Designing an antibody Fv against a bacterial DUF2007 domain-containing protein

The target was a DUF2007 domain-containing protein from bacteria, or possibly one domain of it. Its binding site spanned several strands, their neighbouring loops and the N-terminus.

Target sequence: MENFERIIKLENEIEAQLVGSILEERGIPHFIRTFHDTAYDGLIQVVEGWGEVLAPSEYKDTIISIVEDVRQNRDEN

Starting Fv: VH: QVQLVQSGAEVQKPGASVKVSCKASGYTFTKRIINWVRQATGQGLEWMGWMNPQNGQTGYAQKFQGRVTLTRNTSISTAYMELTSLRSEDTAVYYCATENPRLPGGSLAAYYWGQGTLVTVSS VL: DIQLTQSPSSLSASVGDSVTITCRASQGTDDDLAWYQQRPGKVPEVLIYAADNLVSGVPSRFSGSGSGTDFTLTISSLQPEDVATYYCQKSEGLILTFGQGTRLEIK

The two are predicted to dock like this:
Amino acid sequence: MENFERIIKLENEIEAQLVGSILEERGIPHFIRTFHDTAYDGLIQVVEGWGEVLAPSEYKDTIISIVEDVRQNRDEN
Amino acid sequence: QVQLVQSGAEVQKPGASVKVSCKASGYTFTKRIINWVRQATGQGLEWMGWMNPQNGQTGYAQKFQGRVTLTRNTSISTAYMELTSLRSEDTAVYYCATENPRLPGGSLAAYYWGQGTLVTVSS
Amino acid sequence: DIQLTQSPSSLSASVGDSVTITCRASQGTDDDLAWYQQRPGKVPEVLIYAADNLVSGVPSRFSGSGSGTDFTLTISSLQPEDVATYYCQKSEGLILTFGQGTRLEIK
């Protein structure tokens, strides 16, 4: 059994959806965990981030690169 | 309120299989990992595995690999644990449990627990 | 896989005493360690998460400390309702490990 470890924090729901879609398309095993329930938890997300990606360690660098690319594309627009 | 409600007690013979259900309410079922933990009478807690309800991915403790199968039906917010090739030492209370992602720091502790399901394996 | 060893395995103490339970991890990890109370006939309940954070509603006589490999649960001013078995639990990614438990009795 491969261990899923914490890879990177996610900043918001839109980022999480984009990253999750890319990981799914590439067949990368992952779990996207959210710290935010829209009805209840807005304040906590400012301090802790929105959520995080967990995955097997062999995908760590790939996942970090995907997240950074998603962030760079938003910043350029 | 988060609730996990488990199926009732089971009596099985050695060599048979058992499937315990765990119905979740009070949160979005697909957003939280379900853990399964068992406890034989007078003994400690023994982790069996995790299941991601979003996609059905699982991870199993080595002791149970090959005998345990964790599944779900998202349309009824229900997780399942199936244990095969039962032995008398599998007699235990079986729990489902889930996380509380609202805890500061993102702890993955098993926070909300079902009421437990006694499985007795006897001749 | 990490292993958690609790000490002592059982203890008996008087109402009003302070008691300390320790949990040693076989290797250094993050501080995602929880303490559980399981009263006789009940399901486990989290007292402490992330080593030293008290769950809301848990009495302040419970406290946690430690980091790395050595963690401690302290119960100050022991009360009759504290009769239970206490477990530490470590998360390593999605893998959970439980200590063997510490049985606390009031004499």

All structures and effects on binding were computed, not measured. Numbering is sequential along each chain; antibody residues are labelled heavy or light, and unlabelled residues belong to the target.

At the start, the third heavy-chain binding loop, CDR-H3, engaged R6 and R33, while light L94 paired its backbone with that of F4. Each round modified the best design so far, called the incumbent.

Round 1. Heavy R102K replaced a CDR-H3 arginine that formed salt bridges with D37 and D41. Predicted affinity was essentially unchanged, so the starting design stayed. Lysine bridged only to D41, suggesting that the link to D37 added little.

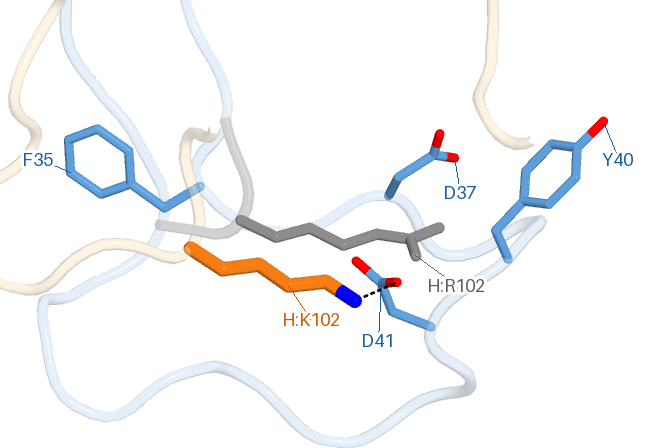
Heavy R102K is shown near target D37 and D41, with the old side chain gray, the new one orange and target residues blue. The close-ups each come from a single predicted structure, whose polar contacts are dashed; the text goes by what most predictions agree on, which may be fewer bonds.

Round 2. Heavy G59H added a side chain in CDR-H2, where glycine had only grazed M1. The replacement was expected to enhance affinity and was adopted. Histidine rested against M1, which lost its contact with light I95. The ring probably filled unused space beside the target's N-terminus.

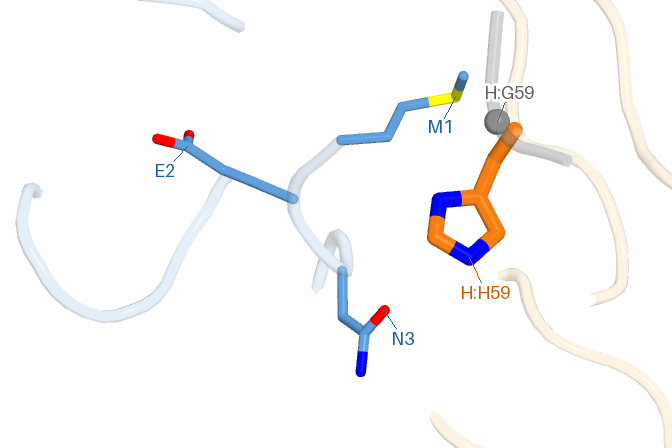
Heavy G59H is shown with target M1, E2 and N3.

Round 3. Heavy N55K changed a CDR-H2 asparagine with no consistent target contact. The variant was predicted to bind more tightly and became the incumbent. Lysine formed a salt bridge with E24 on a target helix, a plausible source of the gain. Heavy W50 and the heavy T58 backbone also gained hydrogen bonds to N3 and M1, respectively, while some contacts with F31, T34 and D37 disappeared.

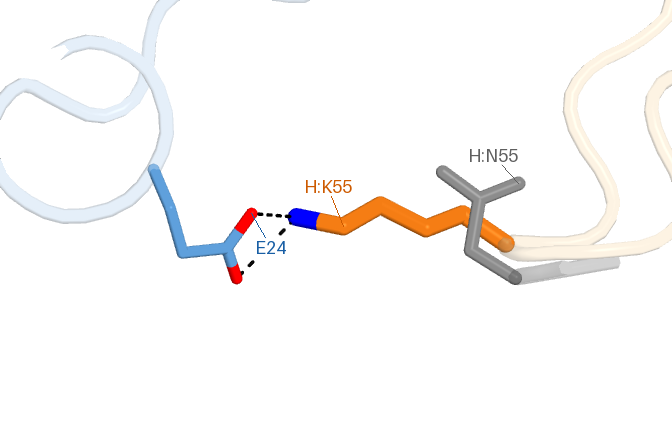
Heavy N55K is shown with target E24.

Round 4. Heavy G106K and heavy L108F in CDR-H3 were combined with light I95W in CDR-L3. The glycine backbone had hydrogen-bonded to R6 and R33, the leucine had lain against both, and the isoleucine had contacted N3. The combination was expected to reduce affinity greatly and was dropped. The complex could not be modelled reliably. Added charge and bulk beside the arginines may have interfered, but no replacement could be singled out.

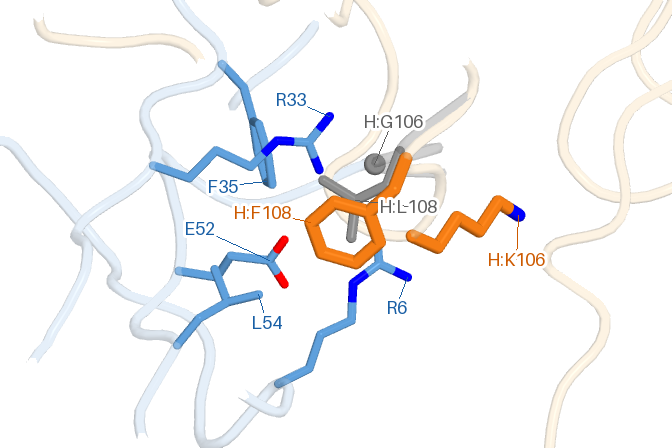
Heavy G106K and heavy L108F are overlaid on the incumbent's pose near target R6 and R33.

Round 5. Heavy E99S removed a CDR-H3 glutamate that lay against R33 in a salt bridge. This design was expected to be a far weaker binder and was set aside. Its position on the target was uncertain, but leaving the charge of R33 unpaired was a likely cause.

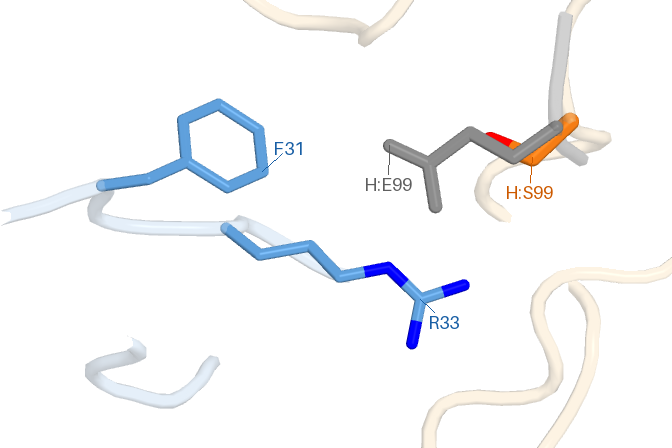
Heavy E99S is overlaid on the incumbent's pose near target F31 and R33.

Round 6. Heavy R102N replaced the arginine, which by now rested against T38, with a short neutral amide. No appreciable change in affinity was predicted, and the incumbent stood. Asparagine contacted D37, and positive charge appeared dispensable here.

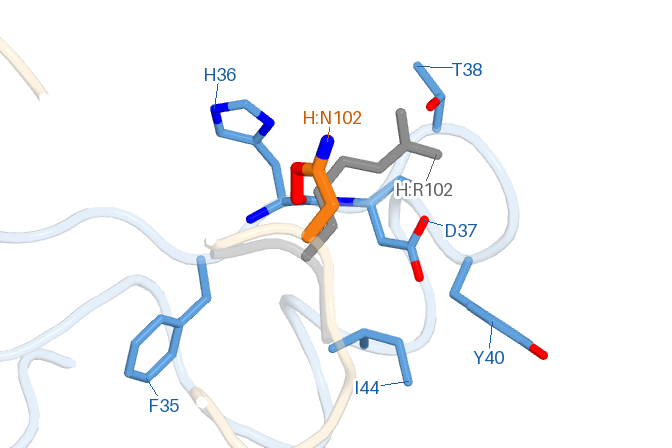
Heavy R102N is shown with target D37, T38 and Y40.

Round 7. Heavy H59N, heavy R102K and light G93R were made together. The histidine had hydrogen-bonded to the M1 backbone and contacted E2 and N3, the arginine had touched T38, and the CDR-L3 glycine had skimmed N3, F4 and E5. Predicted to bind much more weakly, the variant was discarded. Heavy N59 contacted M1 and E2, heavy K102 grazed Q45, and light R93 lay against N3 and F4, while heavy W50 lost N3. Since heavy R102K had been neutral earlier, the other replacements were likelier causes.

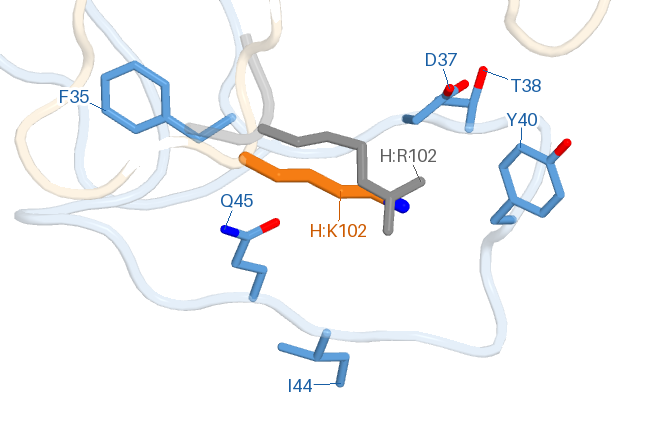
Heavy R102K is shown with target D37, T38 and Q45.

Round 8. Light I95N altered a residue that lay against N3 and hydrogen-bonded to it through the backbone. It was expected to reduce affinity sharply and was not kept. Asparagine still touched N3, but that bond vanished, as did those from heavy W50 to N3 and heavy T58 to M1. The short amide seemingly unsettled the network around the target's N-terminus.

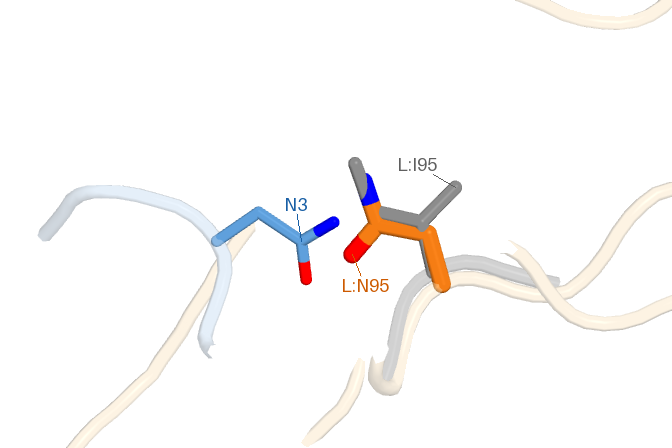
Light I95N is shown with target N3.

Round 9. Heavy L108P replaced the leucine lying against R6 and R33. The design was predicted to bind far more weakly, so leucine stayed. Proline made no lasting contact, and heavy G106 lost its backbone bonds to both arginines. The constrained ring probably distorted the loop as well as removing packing.

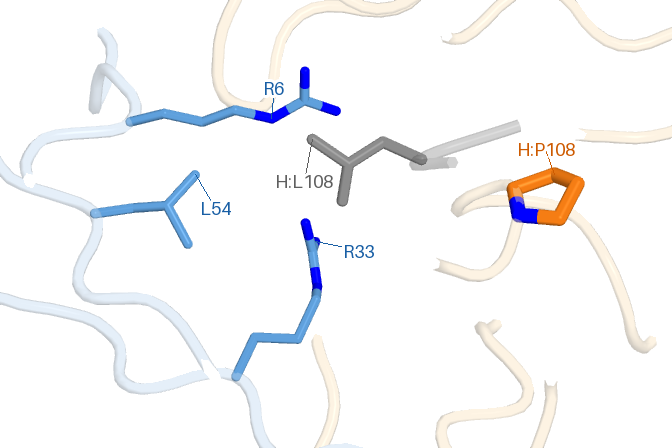
Heavy L108P is shown with target R6, R33 and L54.

Round 10. Heavy Q57H in CDR-H2 accompanied heavy R102L and heavy P104N in CDR-H3. The glutamine had contacted M1 and F4, the arginine T38, and the proline, marginally, E48. A much weaker binder was expected, and the set was rejected. Heavy H57 kept only M1, heavy L102 met I44, and heavy N104 still grazed E48. Lost backbone bonds from heavy T58 to M1 and light I95 to N3 may have mattered, though individual effects were unresolved.

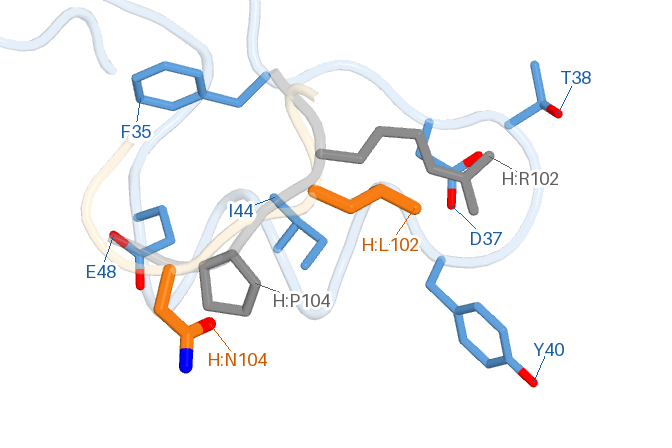
Heavy R102L and heavy P104N are shown with target T38, I44 and E48.

Round 11. Heavy Y27A in CDR-H1 accompanied heavy R102N and light I95R. The tyrosine had lacked a stable contact, the arginine had touched T38, and the isoleucine had engaged N3. The variant was expected to be a stronger binder, and all three replacements were carried forward. Heavy A27 and heavy V2 now lay against Y40, and heavy N102 hydrogen-bonded to the backbones of D37, Y40 and D41. Light R95 kept the backbone bond to N3, while heavy R32 gained a bond to the T34 backbone despite approaching the like-charged R33. Alanine may have made room for Y40, letting asparagine engage that loop. Heavy R102N alone had been neutral, however, and the credit belonged to the set.

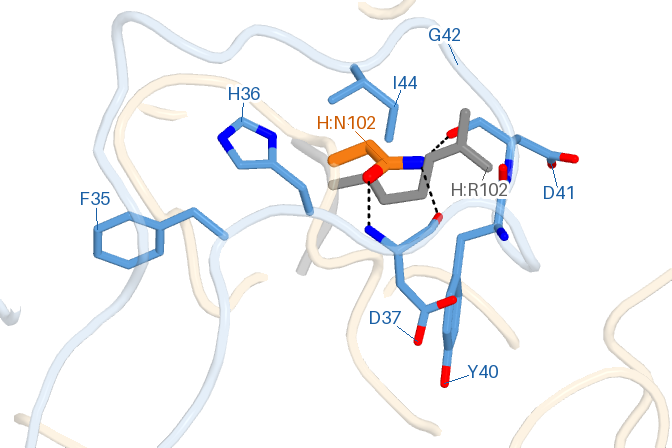
Heavy R102N is shown with target D37, Y40 and D41.

Round 12. Heavy P101T replaced a CDR-H3 proline nestled against H36 and Y40. It was expected to reduce affinity substantially and was dropped. Threonine only brushed T34, F35 and D37, and heavy R32 lost its bonds to T34. Proline had probably supplied both a packing surface and a suitable loop shape.

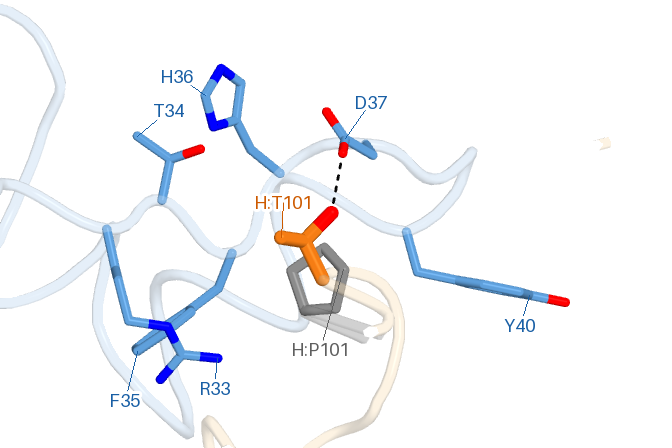
Heavy P101T is shown with target T34, H36 and Y40.

Round 13. Heavy S107R enlarged a CDR-H3 serine whose backbone hydrogen-bonded to R33. The variant was predicted to bind much more weakly, leaving the incumbent in place. Arginine contacted R33 and F35 and formed salt bridges with E48 and E52, but its charge sat close to R6, K9 and R33. Repulsion, with contacts lost at H36 and D41, apparently outweighed the new bridges.

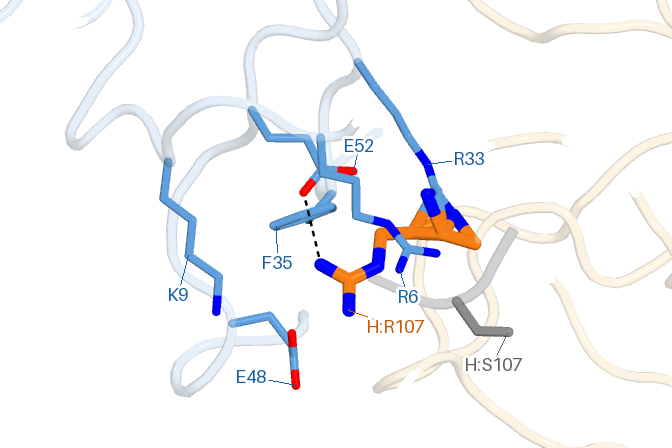
Heavy S107R is shown with target R6, K9, R33, E48 and E52.

Round 14. Heavy A27Y, heavy P101G and heavy L108F were combined. The alanine had touched Y40, the proline H36 and Y40, and the leucine R6 and R33. The design was expected to be a far weaker binder and was discarded. Phenylalanine additionally reached F31 and L54, but tyrosine found no stable partner, glycine only grazed T34, and heavy V2 lost Y40. Disrupted packing around Y40 was a plausible cause, though no replacement was isolated.

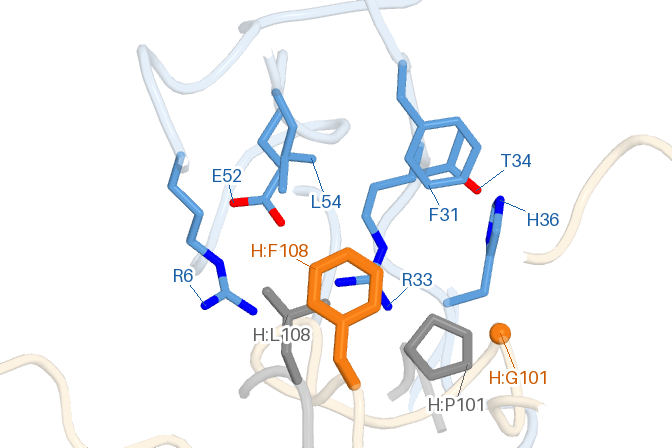
Heavy L108F and heavy P101G are shown with target R6, F31, R33, H36 and L54.

Round 15. Heavy N52S shortened a CDR-H2 residue resting on F31. The variant was predicted to bind far more weakly and was rejected. Serine still touched F31, heavy T28 gained a hydrogen bond to D37, and heavy P101 lost H36. These modest shifts did not explain so large an effect.

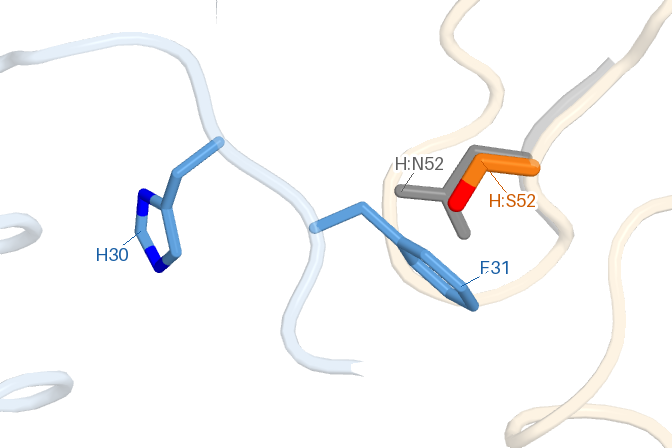
Heavy N52S is shown with target H30 and F31.

Round 16. Heavy Y112F removed the hydroxyl from a CDR-H3 tyrosine that lay against Y40 and D41 and hydrogen-bonded to the D41 side chain and backbone. This was expected to reduce affinity, so tyrosine stayed. Phenylalanine kept Y40 but lost D41, pointing to a useful role for the hydroxyl.

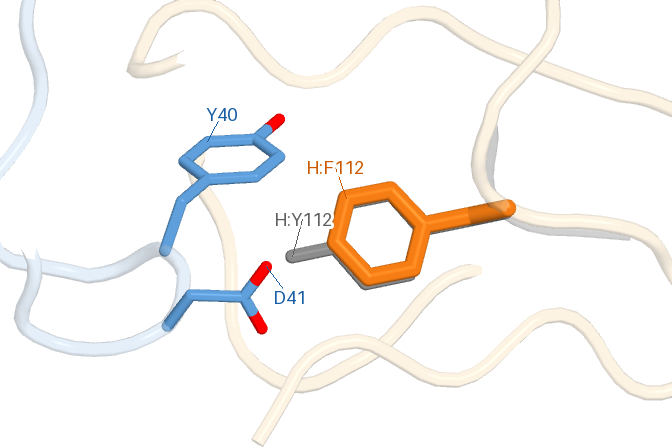
Heavy Y112F is shown with target Y40 and D41.

Round 17. Heavy I33V trimmed a CDR-H1 isoleucine in contact with F31. A weaker binder was expected, and the incumbent stood. Valine still reached F31, but heavy V2, heavy A27 and heavy R32 all lost Y40. Despite new contacts elsewhere with H30 and R33, the smaller residue may have shifted CDR-H1 unfavorably.

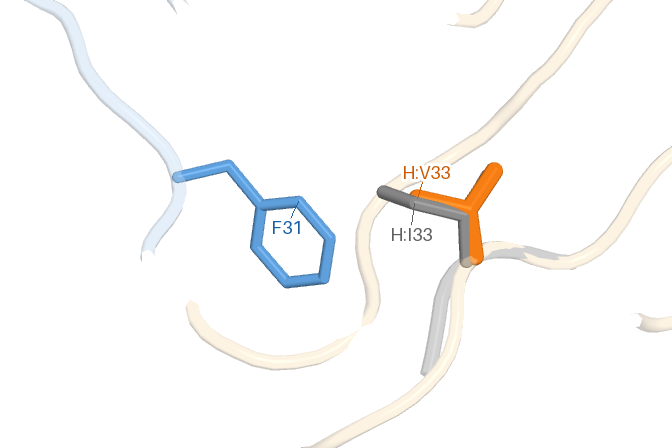
Heavy I33V is shown with target F31.

Round 18. Heavy Y112S replaced the tyrosine engaging Y40 and D41 with a small polar residue. The variant was predicted to bind much more weakly and was not kept. Serine made no stable contact, and heavy V2 and heavy A27 also lost Y40. The larger penalty than with phenylalanine suggested that the ring mattered as well as the hydroxyl.

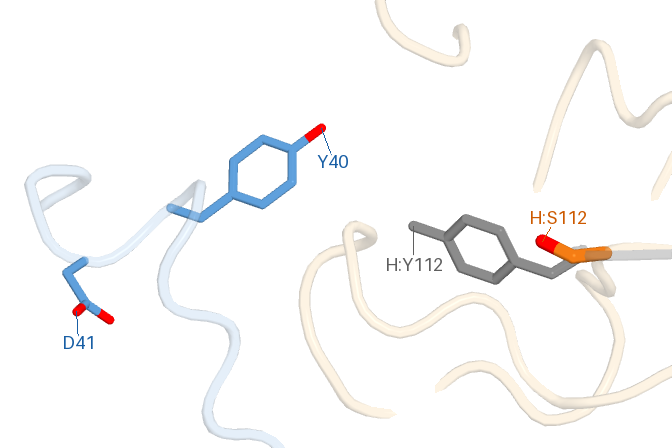
Heavy Y112S is shown with target Y40 and D41.

The best design came from round 11 and carried heavy Y27A, heavy N55K, heavy G59H, heavy R102N and light I95R. It was predicted to bind far more tightly than the starting Fv, and its interface was modelled with confidence.

Final Fv: VH: QVQLVQSGAEVQKPGASVKVSCKASGATFTKRIINWVRQATGQGLEWMGWMNPQKGQTHYAQKFQGRVTLTRNTSISTAYMELTSLRSEDTAVYYCATENPNLPGGSLAAYYWGQGTLVTVSS VL: DIQLTQSPSSLSASVGDSVTITCRASQGTDDDLAWYQQRPGKVPEVLIYAADNLVSGVPSRFSGSGSGTDFTLTISSLQPEDVATYYCQKSEGLRLTFGQGTRLEIK

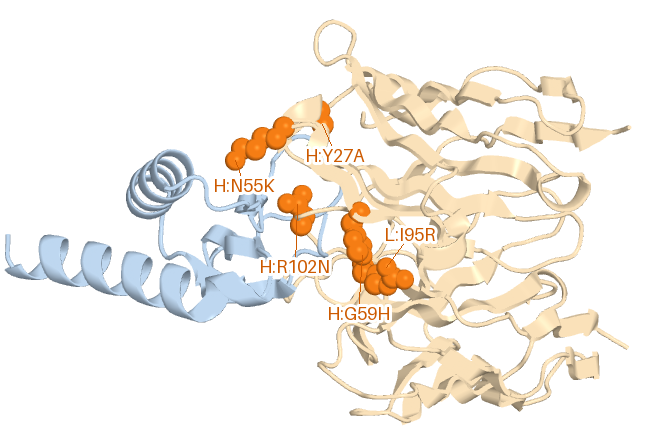
The final complex is shown with the target pale blue, the binder pale orange and side chains that differ from the start as orange spheres.

Overall, the predictions favored a binder that met the target's basic R6 and R33 patch with an acid at heavy 99, leucine at heavy 108 and backbone hydrogen bonds from heavy G106 and heavy S107. Around Y40 and D41, they favored proline at heavy 101 and tyrosine at heavy 112. A small residue at heavy 27 and an amide at heavy 102 also suited that loop, though their benefit appeared only together and alongside light R95. Elsewhere they preferred histidine at heavy 59 against the N-terminus, lysine at heavy 55 opposite E24, and isoleucine at heavy 33 and asparagine at heavy 52 over F31. They argued against adding positive charge beside the basic patch, removing the proline at heavy 101 or introducing one at heavy 108, shortening the side chains over F31, and disturbing the hydrogen bonds to M1 and N3.